A threonine, able both to hydrogen-bond and to pack through its methyl group, sits midway along a strand of our target, a DUF402 domain-containing protein from Janibacter.

Target sequence: MSPAWSRWRRARAVPVPEGVELARGERVLATAATTGDEVVVITTHRLVVPGGALAGGRPWHLVDRGRWDPETDELSVTWVDHGPAGQWTLTDAGAVPDLLRERVQATIVLVEEVSVDRQRRARVVLRKDLASGRMLAQTIVGRGCDPDDPDLVAATEVVADRLAEQIGLEG

Starting minibinder, 65 residues: MRREVEETYDGNDNTIIYLKVYDKKGKLLAKERFEGKKGETVPLEIEVKDVDPKDLLVEMQIYLK

Computed backbone of the complex, before any changes:
Amino acid sequence: MSPAWSRWRRARAVPVPEGVELARGERVLATAATTGDEVVVITTHRLVVPGGALAGGRPWHLVDRGRWDPETDELSVTWVDHGPAGQWTLTDAGAVPDLLRERVQATIVLVEEVSVDRQRRARVVLRKDLASGRMLAQTIVGRGCDPDDPDLVAATEVVADRLAEQIGLEG
Amino acid sequence: MRREVEETYDGNDNTIIYLKVYDKKGKLLAKERFEGKKGETVPLEIEVKDVDPKDLLVEMQIYLK
């Protein structure tokens, strides 16, 4: 019998906010109320803000950047797919900012830079979907690049080949 | 310790997203192009036949115009 994990489990029960439906195996880790009468919800799988654009939640591997400003109590999130940025003023942040950072960092497996030249660059990030454990590649191409540029396409395909082989070896 | 980092992820730019799906050998199985304006949610869906989803590599390739 492992008494330590029993105490740990009991101490970590966080109520599920109204309007949040958890997937099997998903847990709420922390919540914080906002000045706009919303609740920011950190789960094992995703960021959820019931009653708005994030009511369905978004998985942690879609977060590009999270930021916490303790002077203004402002939490903000941007997304790799350019979806609507999130910005909230928290009335009692608690563990939310630290957990957001931890969840996002947990999705990052590796980062690789791709460069055809100074002007044609991309960053490839291998992310982990924390709900399923599966990998996803995210390629952020430098501003102004042509999606059909044959040199850029060739360079990013070399990286995709390497990542597919790596995932196959793990899977 | 307080840290102030101002960061703007995007300006007024539109986004092109390619959703690409590869098999374990790195062969491209499907590719779909999506366009979105800043701040719009764009549903990203792509169909791949006859392959277990767990045997696929998915890539989001993002271009800021």

Each round mutates the template, the best binder so far. All structures and binding outcomes here are computed estimates, and none has been measured.

## Round 1: Positions 4, 59 and 64

If we introduce E to Y at position 4, E to L at position 59 and L to D at position 64, we see looser predicted binding. The binder's first and fifth strands each lose a glutamate, and a fifth-strand leucine becomes acidic. Neither design docks convincingly, so contacts cannot explain the loss. The start remains our template.

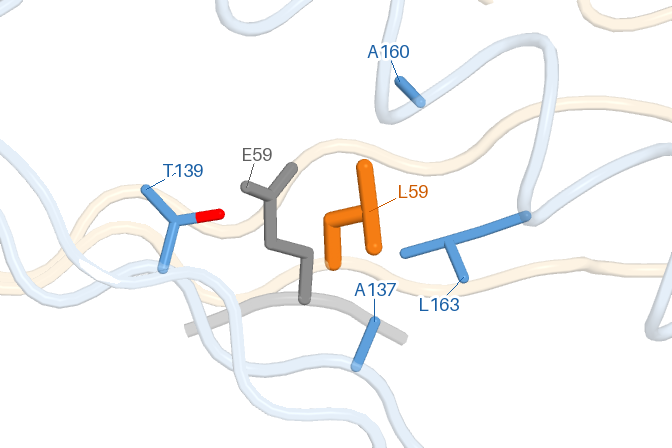
E to L at position 59 is shown with target A137, T139, A160 and L163, with the old side chain gray, the new one orange and target residues blue. These views use one predicted model apiece and draw its polar contacts as dashes; the text counts only contacts that most of the models share.

## Round 2: Position 5

If V to F at position 5 were made, predicted binding would be compromised. This puts a bulkier hydrophobic group on the binder's first strand, but without a reliable pose for either design, the cause stays open.

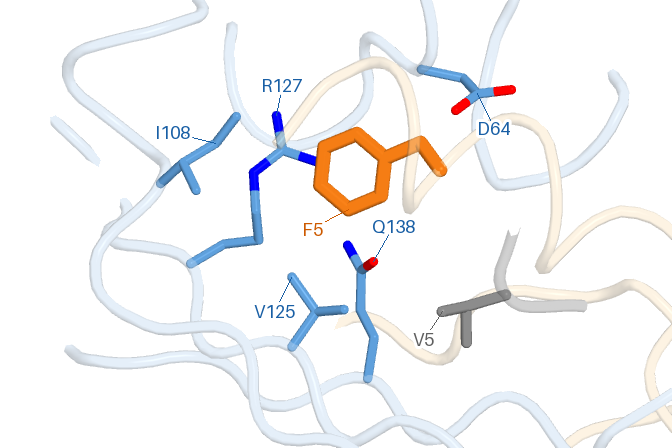
V to F at position 5, with the old binder overlaid on the new pose, appears beside target D64, I108, V125, R127 and Q138.

## Round 3: Position 54

With K to W at position 54, affinity is expected to decrease. A binder loop trades a flexible positive charge for a large ring. Placement on the target is again too uncertain to interpret.

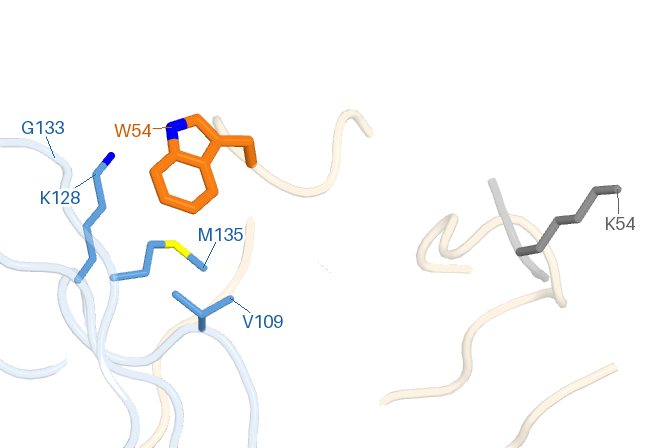
K to W at position 54, with the old binder overlaid on the new pose, appears beside target V109, K128, G133 and M135.

## Round 4: Position 56

The variant with L to V at position 56 is predicted to bind more strongly. The binder now adopts a defined pose, in which this loop residue only grazes target L169. So light a contact explains little; perhaps the smaller, beta-branched valine helps position the adjoining fifth strand. We carry V56 forward.

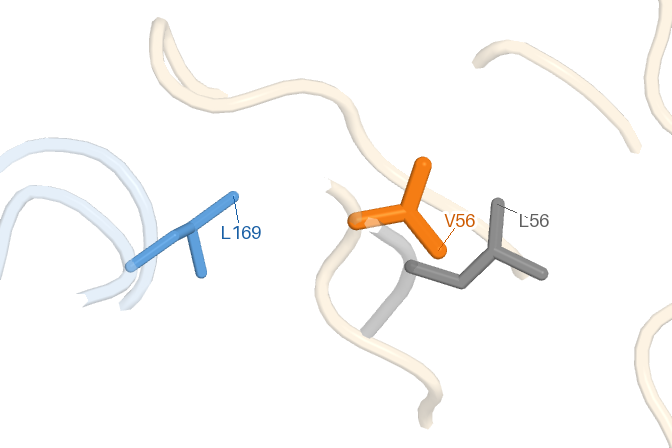
L to V at position 56 is shown with target L169.

## Round 5: Position 61

With Q to Y at position 61, the modelled bond with the target is far weaker than in the template. Binder Q61, on the fifth strand, rests against target T139, whereas the variant has no dependable pose. A rigid ring may fit poorly where a slender polar chain lies.

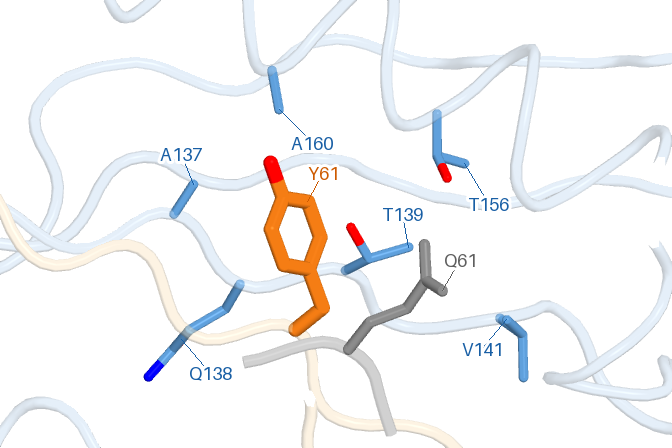
Q to Y at position 61 is shown with target A137, Q138, T139 and V141.

## Round 6: Positions 16, 20 and 59

If we introduce I to M at position 16, K to H at position 20 and E to Y at position 59, much looser binding is expected. On the template's second strand, I16 brushes target P147 and K20 has no lasting partner. Binder E59 lies against target A137 and hydrogen-bonds to T139. That makes its replacement the leading suspect for the variant's uncertain docking, though this round cannot separate the mutations.

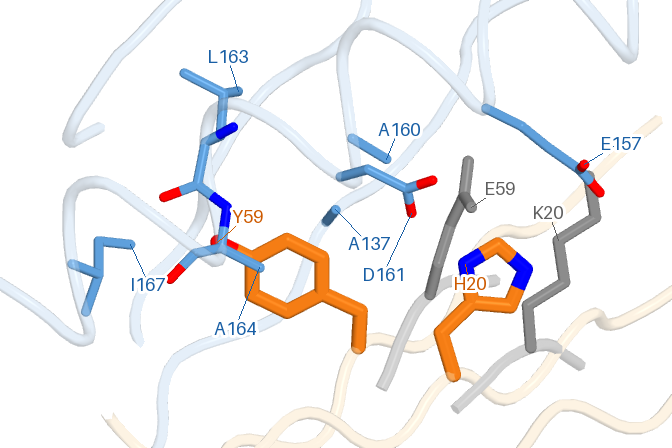
E to Y at position 59 and K to H at position 20 appear with target A137, E157, A160, D161 and L163.

## Round 7: Position 59

If E to F at position 59 were made, computed binding would be severely compromised. Phenylalanine cannot supply glutamate's hydrogen bond to target T139, and the pose becomes unreliable. Together with the leucine and tyrosine variants, this suggests a need for a flexible polar side chain.

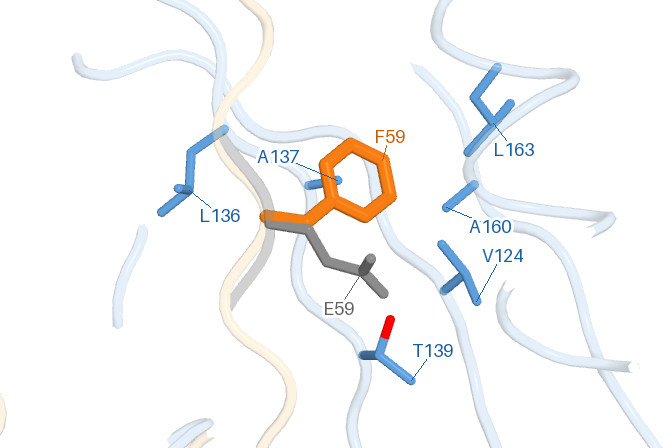
E to F at position 59, overlaid on the template's pose, appears with target V124, L136, A137 and T139.

## Round 8: Position 22

In the event of Y to T at position 22, affinity is predicted to fall. The binder's second-strand tyrosine leans on A160 in a target helix. Threonine may be too short to reach it, and the variant finds no clear placement.

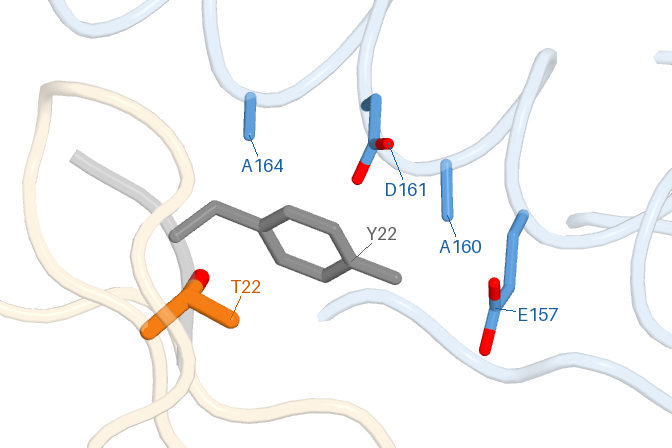
Y to T at position 22 is shown with target E157, A160, D161 and A164.

## Round 9: Positions 18 and 64

The variant with Y to I at position 18 and L to K at position 64 is expected to bind far less strongly. Binder Y18 covers target P147, while binder L64 nestles against target H82 and R143. After mutation, docking is uncertain. Losing a ring against proline or placing lysine beside arginine could each be responsible.

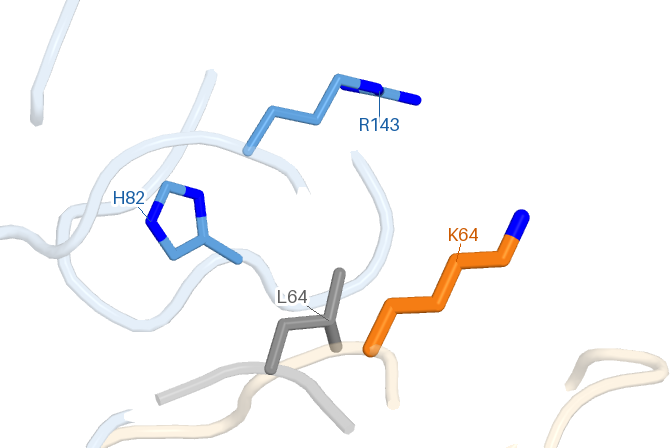
L to K at position 64 is shown with target H82 and R143.

## Round 10: Position 61

With Q to E at position 61, the predicted association is much weaker than the template's. Glutamate nearly matches the shape of the glutamine lying on target T139, yet no trustworthy pose remains. Partly burying a charge may be costly; taken with tyrosine, this suggests that both size and neutrality matter.

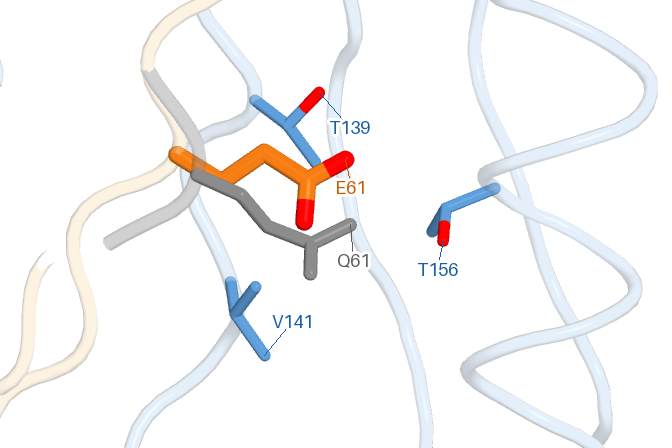
Q to E at position 61, overlaid on the template's pose, appears with target T139, V141 and T156.

## Round 11: Position 2

If we introduce R to L at position 2, we see tighter computed binding. Neither side chain at this first-strand position consistently meets the target. Elsewhere, binder M60 gains packing against target L62, and binder L64 forms a backbone hydrogen bond with target G144. The benefit seems indirect, and L2 joins the template.

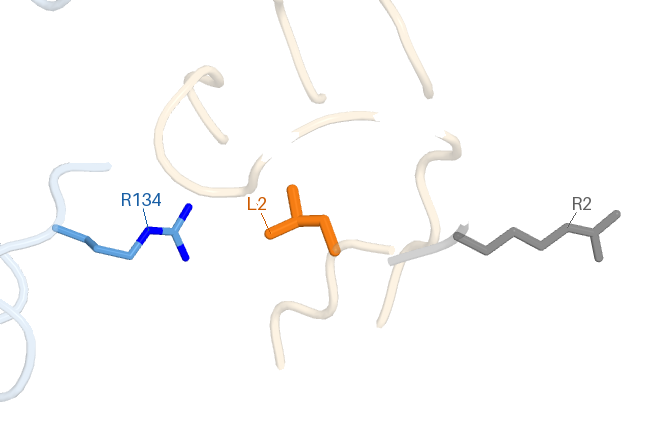
R to L at position 2, with the old binder overlaid on the new pose, appears beside target R134.

## Round 12: Position 59

If E to F at position 59 were made in this updated template, modelled binding would be badly compromised. As before, replacing the glutamate that touches target A137 and bonds to T139 leaves the pose unresolved. Binder L2 apparently cannot compensate.

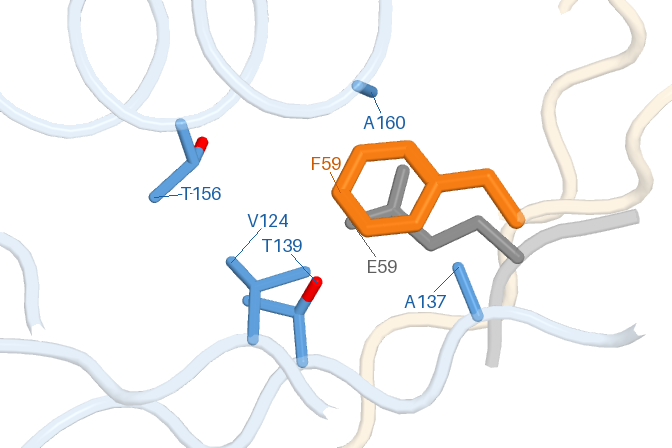
E to F at position 59 is shown with target V124, A137, T139, T156 and A160.

## Round 13: Position 53

With P to L at position 53, affinity is expected to decrease. Both loop residues merely skim target R134, but the binder shifts, bringing its T15 against target H82. Proline's rigidity may hold a more favorable arrangement, so an added contact need not signal progress. The template keeps P53.

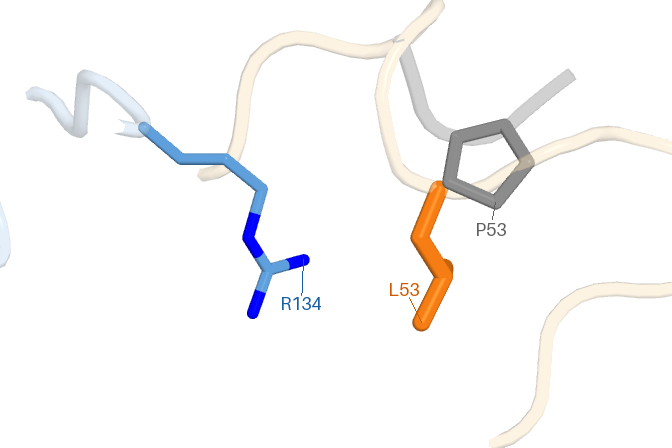
P to L at position 53 is shown with target R134.

## Round 14: Positions 4, 9 and 25

The variant with E to Y at position 4, Y to V at position 9 and K to D at position 25 is predicted to bind more strongly. On the binder's first strand, Y4 reaches target R134, where glutamate had no regular contact. Binder V9 sits against target D81, replacing tyrosine's glancing contacts with D81 and H82. Binder loop position 25 gives up faint contacts with target D161 and E165. Closer first-strand packing may explain the gain, but no mutation is tested alone. We keep all three.

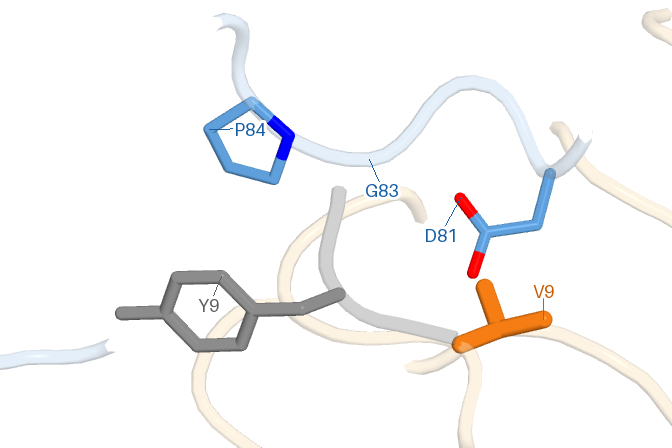
Y to V at position 9 is shown with target D81, G83 and P84.

## Round 15: Position 60

With M to A at position 60, the modelled interaction is far weaker than the template's. Alanine preserves this fifth-strand position's backbone hydrogen bonds to target A137 and T139 but loses methionine's packing against target L62 and L136. Binder L57 also parts from target I167. Strand pairing appears to need hydrophobic support, and M60 stays.

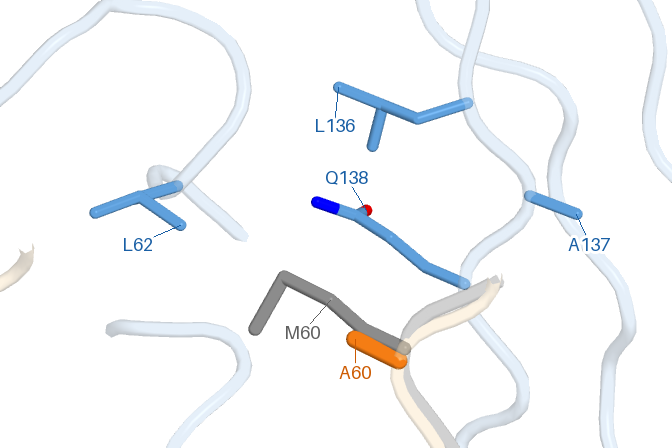
M to A at position 60 is shown with target L62, L136, A137 and Q138.

## Round 16: Positions 6, 57 and 63

If we introduce E to D at position 6, L to F at position 57 and Y to E at position 63, we see far looser predicted binding. Binder E6 hydrogen-bonds to target H61, near the like-charged D129. Binder L57 fits among target A137, L163, A164 and I167, and binder Y63 lies over target V141, D146 and P147. The variant has no settled pose. Shorter reach, crowding or repulsion from target D146 might each contribute.

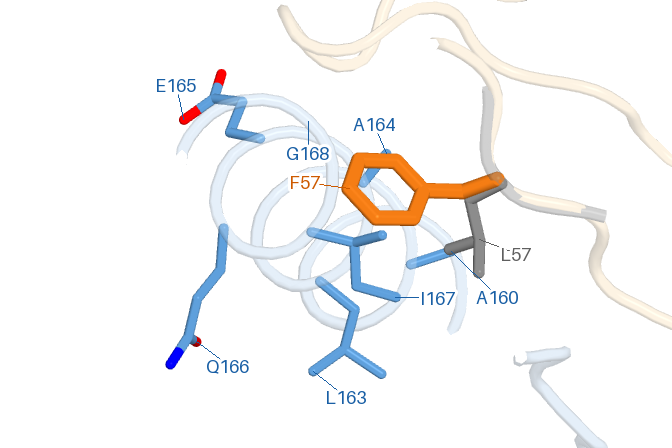
L to F at position 57, overlaid on the template's pose, appears with target A160, L163, A164 and I167.

## Round 17: Positions 10 and 65

If D to F at position 10 and K to H at position 65 were made, binding would be expected to improve. Both stay peripheral: first-strand position 10 goes from brushing target G83 and P84 to P84 alone, and terminal position 65 from target R143 and G144 to G144 alone. Elsewhere, binder E7 and G11 gain backbone hydrogen bonds with target R58 and H82, respectively, and binder V9 meets target P84, while binder M60 leaves target L136. The pair may help by reseating the first strand, and we keep both.

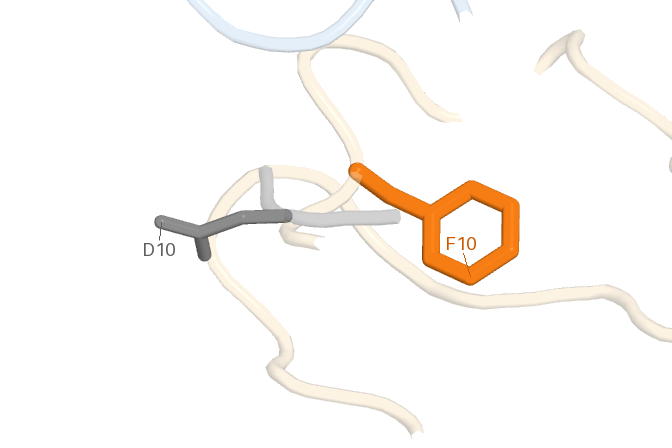
D to F at position 10 is shown with no target residue near enough to draw.

## What the predictions favor

The best design carries L2, Y4, V9, F10, D25, V56 and H65. It has a confidently modelled interface and is predicted to bind far better than the start.

Final sequence: MLRYVEETVFGNDNTIIYLKVYDKDGKLLAKERFEGKKGETVPLEIEVKDVDPKDVLVEMQIYLH

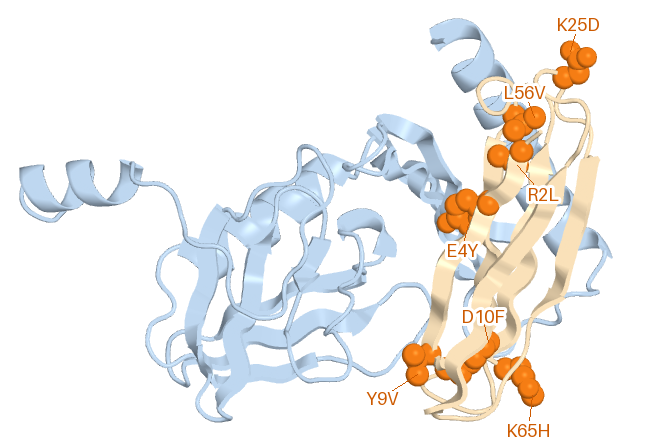
The final complex shows the target in pale blue and the binder in pale orange, with side chains that differ from the start as orange spheres.

The predictions favor a binder whose fifth strand pairs, through the backbones of V58, M60 and I62, with target A137, T139 and V141. Along that binder strand, they prefer a long hydrophobic side chain at 60, with hydrogen-bonding glutamate at 59 and neutral glutamine at 61 beside target T139. Tyrosine at binder position 22 and proline at 53 are also favored. Binder leucines at 57 and 64 and tyrosines at 18 and 63 extend the packing, although these are tested only in combinations.

The changes to avoid are aromatic rings at binder positions 59 or 61, a negative charge at 61, and much shorter side chains at 22 or 60. Predicted gains come from adjusting the binder's first strand and loops while leaving its paired strand intact.